Editing a nanobody against a VRR-NUC domain

The site posed a problem of mixed chemistry: nonpolar helix faces lay beside loops rich in acidic and basic residues, so a binder had to bury hydrocarbon without stranding polar groups. The target was a VRR-NUC domain-containing protein from Alphaproteobacteria, possibly a single domain of it. All structures and binding outcomes here were predicted by computation, and none was measured.

Target sequence: MSFRVLDALPALVHRFGETVNKVPDDRNGRLGLENKKVMGFKTGGGKAIGLDVYPANLDCVRLWIEPPAPPPMAGIILLEPKKCADLRRRELSALADAKGIYIEAKSRTAFEALLEWYS

Starting nanobody: QVQLQESGGGLVQAGGSLRLSCAASGRIFSDYAMGWFRQAPGKEREFVAAVSWSSGRTYNADSVKGRFTISRDNAKNTVSLQMNSLKPEDTAVYYCAAGYIIAGGIFLPIYWGQGTQVTVSS

A model of the two together, with the target as the first chain:
């Protein structure tokens, strides 16, 4: 069974609450993510997470986290830095302009371990 | 904290119609896109339809386009699925879901209802 965005997203909401990058032009703060490629979250310690929800990447789990890179972890792959304009929101700016560590989590077990370490 | 309750399932003859309803807690209804998935025995749960919270824009799986219509009633905090021209292949447990619609019109569910059985006989 592949580990996909559909599997990771509920875990992020469970751990960290609703996404923090609600559509800013919506004015009422409601989530209209129909034109967004990142779903952002904040940990209890105030660190940013960006879940990559670009349609071509939904069959895997890729995300941005704040530096430093995690130590070597089974199932966690460091990817080439990646820019995304959606990261420029105030809540996610620590990840913007290729400042974020871009990674892939290959399994639920790897993903949960990464979140435990990062939180 | 999140409550989604489906109703309206049952047995119907092929060619017939059913209307499913889903009641959601007010906060969830106002903050999320709503949609329907279904799961036939031995198969994976599959997307059926979704409706945006803000625009009211609807999205349908190709297999149900022209036959099923999703709608939401913000005053009653309900989402409905009108199912017309039903076929035996539509037999499944239907689940209401709340979640996010993202780029490309893709619905990503977060919260699920308990499911309601729809059985379409020949």
């Amino acid at each position: 069974m592949s580990f996909r965005v559909l599997d990771a997203l509920p875990a992020l909401v469970h751990r960290f609450g609703e996404t923090v990058n609600k559509v800013p032009d919506d004015r009422n703060g409601r989530l209209g993510l129909e034109n967004k490629k990142v779903m952002g979250f904040k940990t209890g310690g105030g660190k940013a997470i960006g879940l990559d929800v670009y349609p071509a990447n939904l069959d895997c789990v890729r995300l941005w986290i704040e530096p430093p890179a995690p130590p070597p972890m089974a199932g966690i792959i460091l990817l080439e830095p990646k820019k995304c304009a959606d990261l420029r929101r105030r809540e996610l700016s620590a990840l913007a302009d290729a400042k974020g560590i871009y990674i892939e989590a290959k399994s639920r077990t790897a993903f949960e371990a990464l979140l435990e370490w990062y939180s | 904290q999140v409550q989604l309750q489906e109703s309206g399932g049952g047995l119907v003859q092929a060619g017939g119609s059913l209307r499913l309803s889903c009641a959601a807690s007010g906060r969830i209804f106002s903050d999320y896109a709503m949609g329907w998935f279904r799961q036939a025995p031995g198969k994976e749960r599959e997307f059926v339809a979704a409706v945006s919270w803000s625009s009211g824009r609807t999205y349908n799986a190709d297999s149900v386009k022209g036959r099923f219509t999703i709608s939401r009633d913000n005053a009653k905090n309900t989402v409905s699925l009108q199912m017309n021209s039903l076929k035996p292949e539509d037999t499944a447990v239907y689940y209401c879901a709340a979640g996010y619609i993202i780029a490309g019109g893709i619905f990503l569910p977060i919260y699920w209802g308990q499911g309601t059985q729809v059985t379409v006989s020949s």

Numbering runs sequentially along each chain rather than by an antibody scheme. Edited residues always belong to the binder. Each candidate was made from, and compared with, the best design so far, called the baseline.

The first candidate was Tyr100Phe + Ile102Thr, both in CDR3. Tyr100 had rested on target Thr19, Leu33 and Met39, and Ile102 on target Val53 and Leu58. Predicted affinity was lower. Phe100 lay against target Leu9 and Met39, while Thr102 hydrogen-bonded to the target backbone at Lys36 and Val53 but left Leu58. The new bonds may not have repaid the loss of nonpolar contact.

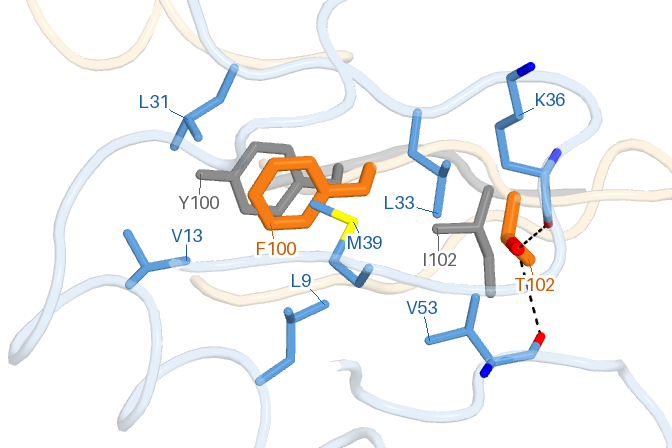
Tyr100Phe + Ile102Thr near target Leu9, Lys36, Met39 and Val53, with old side chains in gray, new ones in orange and target residues in blue. Here and below, any dashes link polar atoms that lie close in one sampled model; the discussion ignores those that don't recur across predictions.

Ser55Phe + Ile102Asp changed a CDR2 serine with no lasting contact and the isoleucine beside target Val53 and Leu58. The result was a large predicted loss. The complex could not be modelled reliably. Burying a carboxylate among nonpolar side chains is costly, a plausible cause, although the phenylalanine may have contributed.

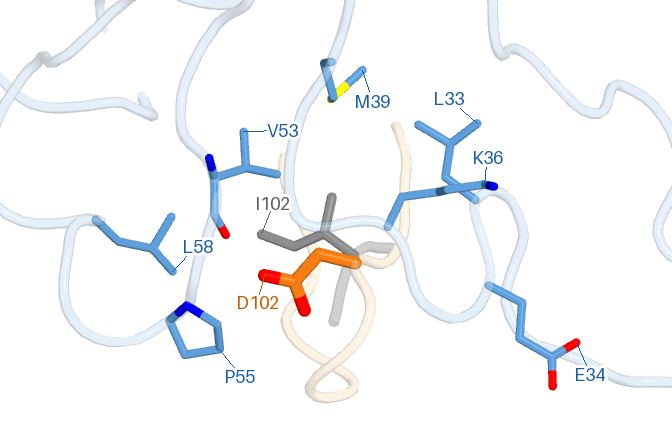
Ile102Asp among target Met39, Val53, Pro55 and Leu58.

In Phe107Tyr + Leu108Trp, both in CDR3, Phe107 had made no persistent contact, while Leu108 had sat against Leu6 and Leu9 of a target helix. This pair was expected to reduce affinity sharply. Tyr107 remained unengaged. Trp108 added target Val5 and Leu58, but binder Ile106 lost Leu58, suggesting that the rigid indole crowded its neighbor.

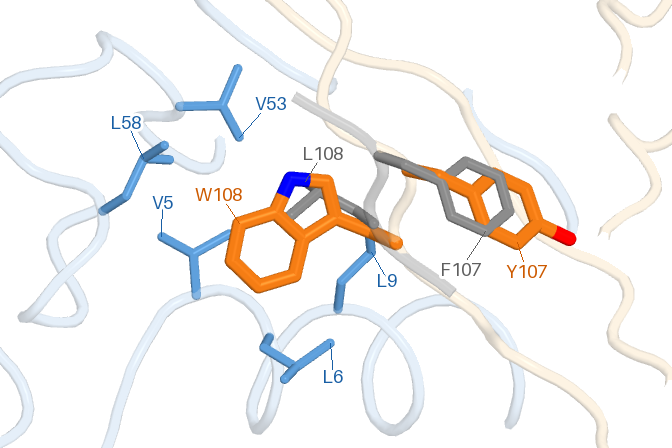
Phe107Tyr + Leu108Trp beside target Val5, Leu6, Leu9 and Leu58.

Tyr100Phe + Ile102Leu again altered the tyrosine on target Thr19, Leu33 and Met39 and the isoleucine on target Val53 and Leu58. A predicted loss followed. Phe100 gave up Thr19, and Leu102 kept only Val53. Leucine is as nonpolar as isoleucine but branches farther from the backbone, so shape may have mattered at 102.

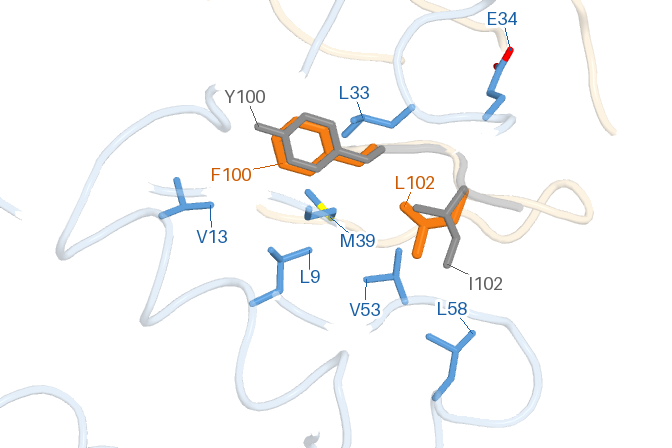
Tyr100Phe + Ile102Leu near target Leu33, Met39, Val53 and Leu58.

Arg57Glu + Leu108Arg reversed a CDR2 charge that had grazed target Glu34 and replaced the leucine on target Leu6 and Leu9. Predicted affinity fell steeply, and no trustworthy binding geometry emerged. Either edit could have been responsible, since one put an acid near an acid and the other brought a charge to a nonpolar patch.

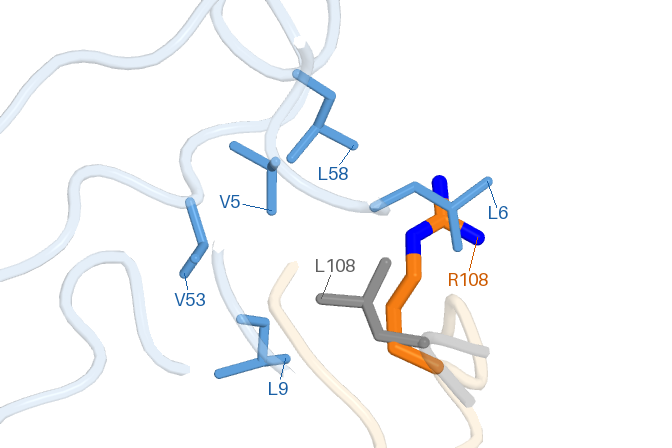
Leu108Arg facing target Val5, Leu6, Leu9 and Val53.

Next came Trp53Gln + Leu108Met. Trp53 in CDR2 had brushed target Leu31, and Leu108 had covered target Leu6 and Leu9. Predicted affinity was essentially unchanged, so the baseline stood. Gln53 found no regular partner, while Met108 kept both leucines and reached target Leu58. Binder Asp31 also gained a salt bridge with target Lys22. Flexible, nonpolar methionine apparently could stand in for leucine.

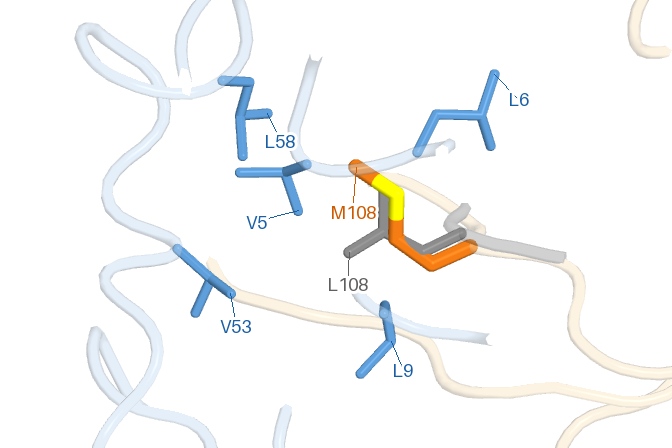
Leu108Met beside target Leu6, Leu9 and Leu58.

Ser30Asp + Phe107Leu edited a CDR1 and a CDR3 residue, neither in sustained contact with the target. The pair was expected to reduce affinity. Asp30 made a hydrogen bond through its backbone to target Arg30, and Leu107 stayed unengaged. The contacts did not explain the loss.

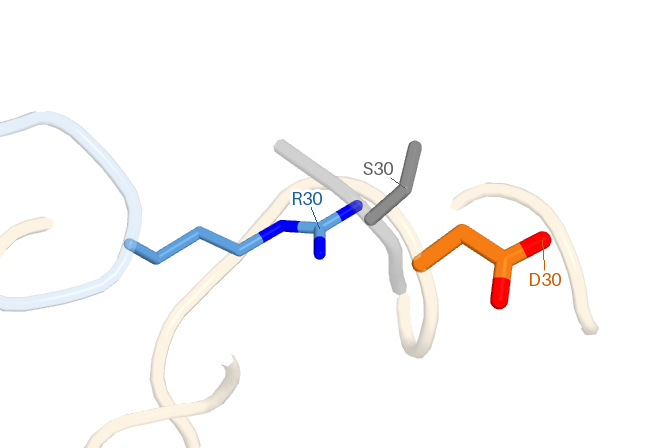
Ser30Asp with target Arg30.

In Asp31Trp + Tyr100Ser, the CDR1 aspartate had sat near the like charge of target Glu18, and the tyrosine had spanned target Thr19, Leu33 and Met39. Predicted affinity dropped. Trp31 leaned on target Lys22 and Val23, Ser100 retained only Met39, and the binder shifted, with its Ile110 leaving target Pro10. Losing the ring at 100 probably outweighed any benefit of removing the repulsion.

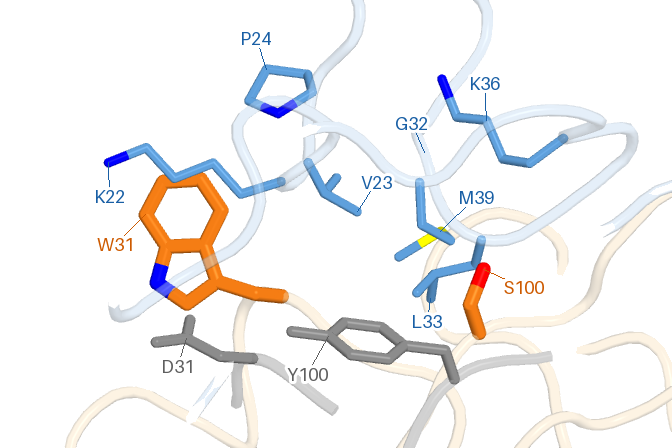
Asp31Trp + Tyr100Ser near target Lys22, Val23, Leu33 and Met39.

Tyr59Met + Ile110Thr replaced a CDR2 tyrosine hydrogen-bonded to target Glu34 and a CDR3 isoleucine lying along target Leu9, Pro10 and Val13. The outcome was a predicted loss. Met59 lost touch with the target, and Thr110 no longer met Pro10. Both the missing hydrogen bond and a hydroxyl on the nonpolar helix face could have counted against it.

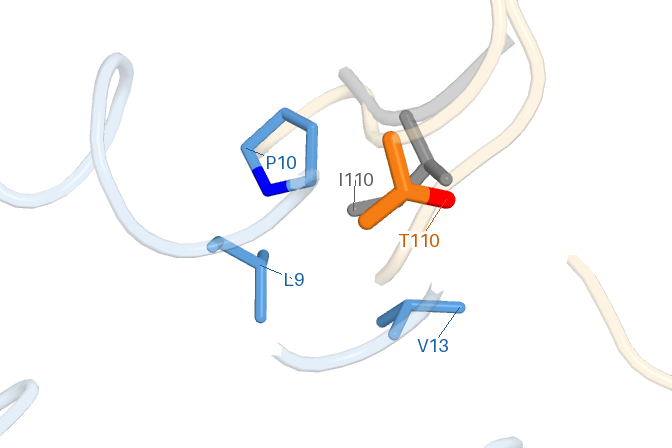
Ile110Thr against target Leu9, Pro10 and Val13.

Tyr32Val + Ser55Leu changed a CDR1 tyrosine that had skimmed target Glu18 and a serine without a regular partner. Predicted affinity held about level. Val32 was unengaged and Leu55 touched target Gly29. Binder Phe29 gained target Glu18, while Tyr100 lost target Thr19. These small exchanges may have cancelled out.

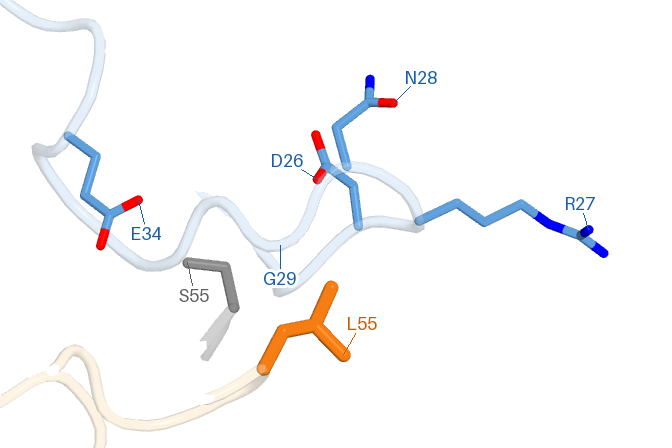
Ser55Leu beside target Asp26, Arg27, Asn28 and Gly29.

Tyr32Asn + Ile106Arg paired the tyrosine near target Glu18 with a CDR3 isoleucine resting on target Pro55 and Leu58. There was no clear predicted gain or loss. Asn32 had no lasting contact, and Arg106 held Leu58 but not Pro55. Arginine's long hydrocarbon stem may have supplied some packing while its charge reached water.

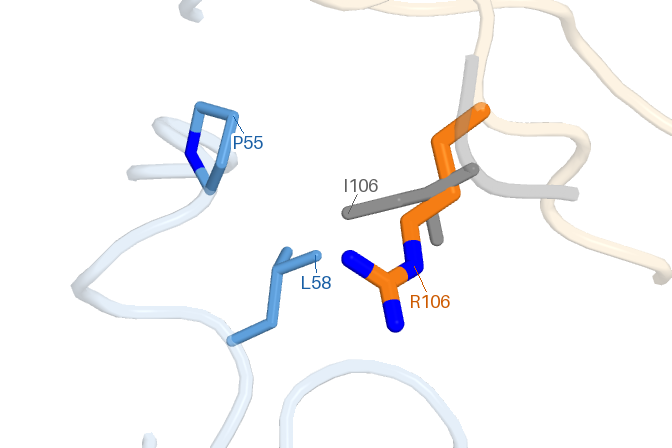
Ile106Arg near target Pro55 and Leu58.

Tyr32Phe + Tyr100Phe removed the hydroxyls from the ring near target Glu18 and the ring on target Thr19, Leu33 and Met39. The edits were expected to leave affinity much as it was. Phe32 grazed target Lys22, and Phe100 met target Leu9, Val13, Leu33 and Met39. The hydroxyl at 100 thus seemed dispensable, which pointed toward position 102 in the earlier Tyr100Phe losses.

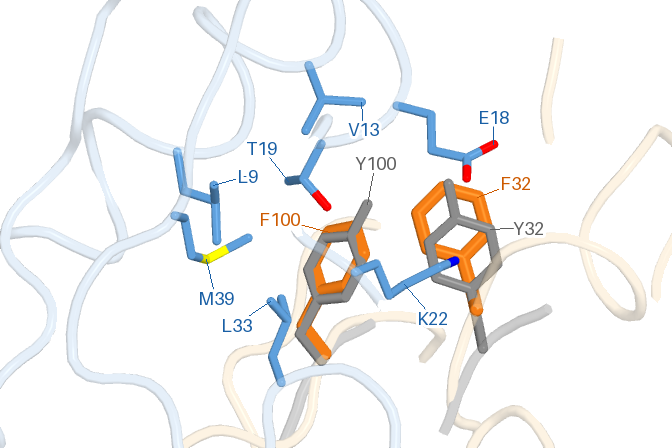
Tyr32Phe + Tyr100Phe among target Leu9, Val13, Glu18, Lys22, Leu33 and Met39.

In Trp53Tyr + Ile106Glu, the tryptophan had lightly touched target Leu31, and the isoleucine had covered target Pro55 and Leu58. Predicted affinity was lower. Tyr53 made no persistent contact, and Glu106 kept only Leu58. Glutamate holds its charge closer to the backbone than arginine does, perhaps too near this nonpolar surface, though its effect was not isolated.

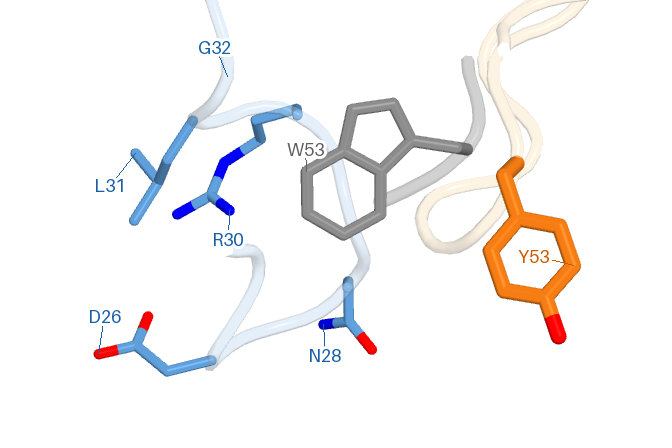
Trp53Tyr near target Asp26, Asn28, Arg30 and Leu31.

Asp31Asn + Ile101Leu + Ile110Val made three conservative edits. Asp31 had faced target Glu18, Ile101 in CDR3 had met target Glu34 through packing and a backbone hydrogen bond, and Ile110 had lain on target Leu9, Pro10 and Val13. This candidate was expected to enhance affinity and became the baseline. Asn31 settled against Glu18 and hydrogen-bonded through its backbone to target Lys22. Leu101 only brushed target Leu33 and Glu34, while Val110 preserved the helix contacts. Relief of charge repulsion was a likely reason, although the three edits were tested only together.

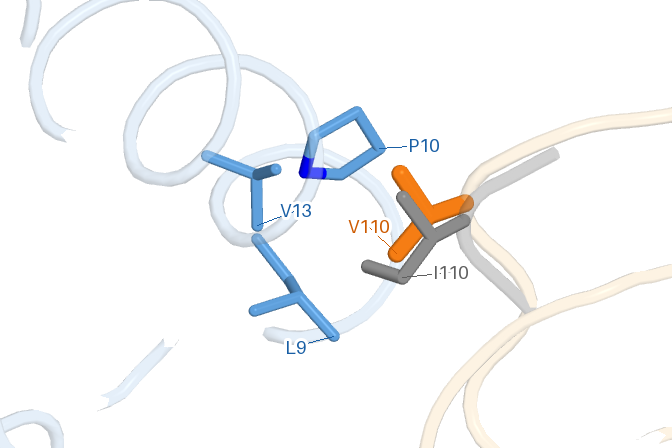
Ile110Val against target Leu9, Pro10 and Val13.

Tyr100Trp + Ala103Asn + Ile106Arg all lay in CDR3. In the new baseline, Tyr100 touched target Thr19, Lys22, Leu33 and Met39, Ala103 skimmed target Leu33, Glu34, Lys36 and Pro55, and Ile106 met target Pro55 and Leu58. Predicted affinity declined. Trp100 spread to target Leu9, Val13 and Val23 but left Lys22 and Leu33, Asn103 made only glancing contacts, and Arg106 lost Pro55. The binder shifted, with Ile102 leaving target Leu58 and Leu108 leaving target Leu6. The larger ring may have pushed the loop out of place.

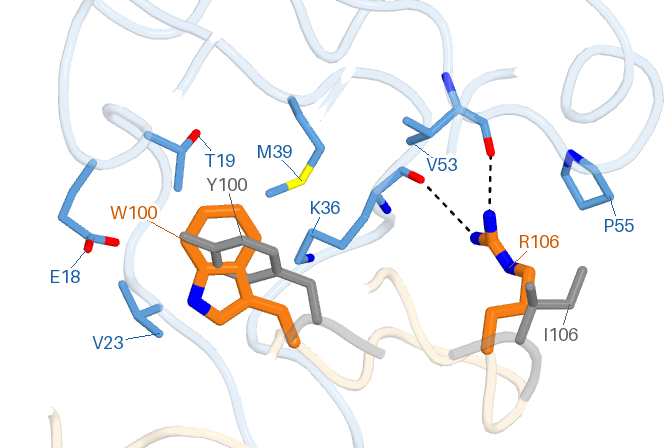
Tyr100Trp + Ile106Arg near target Thr19, Val23, Met39 and Pro55.

Leu101Met + Ile102Leu + Ile106Leu exchanged nonpolar side chains. Leu101 had grazed target Leu33 and Glu34, Ile102 had fitted against target Leu33, Val53 and Leu58, and Ile106 against target Pro55 and Leu58. A predicted loss resulted. Met101 lay on Glu34, but Leu102 kept only Val53 and Leu106 scarcely reached Leu58. Isoleucine's shape again appeared to fit this surface better than leucine's.

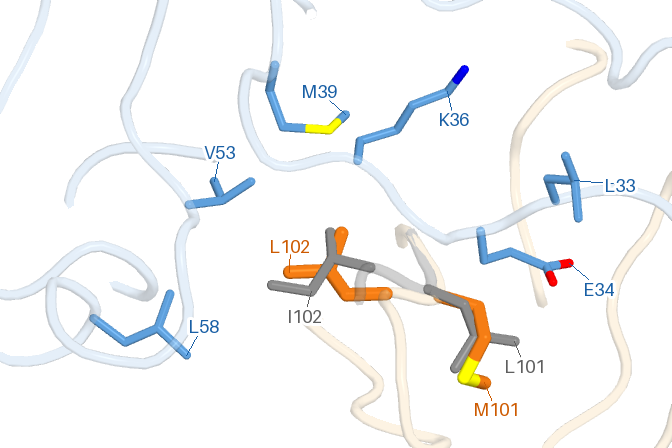
Leu101Met + Ile102Leu among target Leu33, Glu34, Val53 and Leu58.

Trp53His + Ser55Gly altered CDR2, where Trp53 now rested on target Lys22 and Pro24 and Ser55 still lacked a partner. Predicted affinity was higher, and both edits entered the baseline. His53 lay against target Val23 and Pro24 and hydrogen-bonded to the Pro24 backbone, while Gly55 lightly touched target Asp26. A smaller polar ring and a more flexible turn may together have let CDR2 approach this loop more closely.

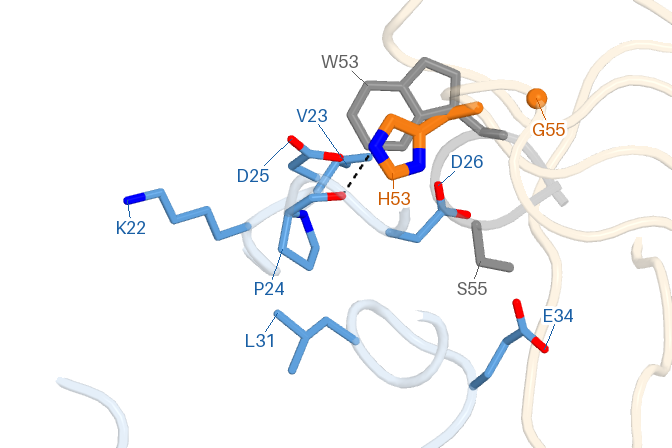
Trp53His + Ser55Gly beside target Lys22, Val23, Pro24 and Asp26.

Phe29Arg + Ala103Tyr replaced a CDR1 phenylalanine with no lasting contact and the alanine on target Pro55. The pair gave a predicted gain and was kept. Arg29 was also unengaged, but Tyr103 extended over target Asn35, Lys37, Tyr54 and Pro55 and made a backbone hydrogen bond with target Lys36. Binder Ser52 and His53 gained hydrogen bonds to target Asp25. In exchange, Asn31 and His53 lost their hydrogen bonds to target Glu18 and Pro24, respectively, and Ile102 left target Leu58. The tyrosine probably helped by covering surface beyond alanine's reach, though a contribution from Arg29 could not be excluded.

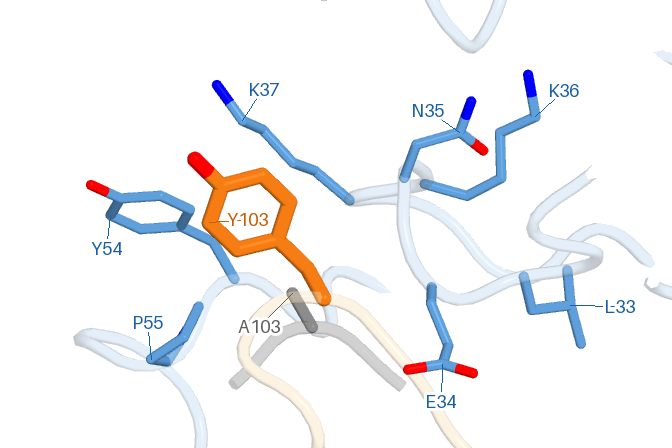
Ala103Tyr among target Asn35, Lys36, Lys37, Tyr54 and Pro55.

The best design overall carried Phe29Arg + Asp31Asn + Trp53His + Ser55Gly + Ile101Leu + Ala103Tyr + Ile110Val. Its predicted affinity was far higher than that of the start, and its interface was modelled with confidence.

Final nanobody: QVQLQESGGGLVQAGGSLRLSCAASGRIRSNYAMGWFRQAPGKEREFVAAVSHSGGRTYNADSVKGRFTISRDNAKNTVSLQMNSLKPEDTAVYYCAAGYLIYGGIFLPVYWGQGTQVTVSS

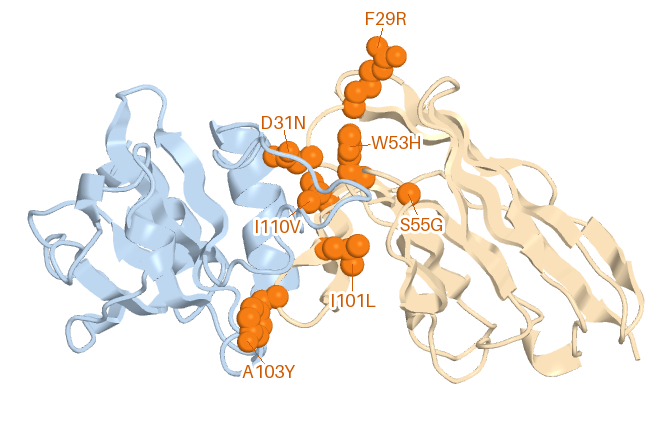
The final complex, with the target in pale blue, the binder in pale orange and side chains that differ from the start as orange spheres.

The predictions favored a closely fitted, largely nonpolar CDR3. That meant tyrosine or phenylalanine at binder position 100 over target Leu33 and Met39, isoleucine at 102 against target Val53, and tyrosine at 103 between target Lys37 and Pro55. Isoleucine suited 106 on target Pro55 and Leu58, though arginine was tolerated in one candidate. The target helix from Leu6 to Val13 was well served by leucine or methionine at 108, the unedited Pro109, and valine or isoleucine at 110.

Along the target's charged loops, the predictions favored polar partners: neutral asparagine at binder position 31 near target Asn21 and Lys22, Ser52, His53 and Ser54 along target Pro24 to Asp26 with glycine at 55, and Arg57 and Tyr59 bonded to target Glu34. With the caution that edits were always tested in groups, the changes to avoid were serine or tryptophan at 100, threonine, aspartate or even leucine at 102, glutamate or leucine at 106, tryptophan or arginine at 108, threonine at 110, and removal of the partners of target Glu34 at 57 and 59.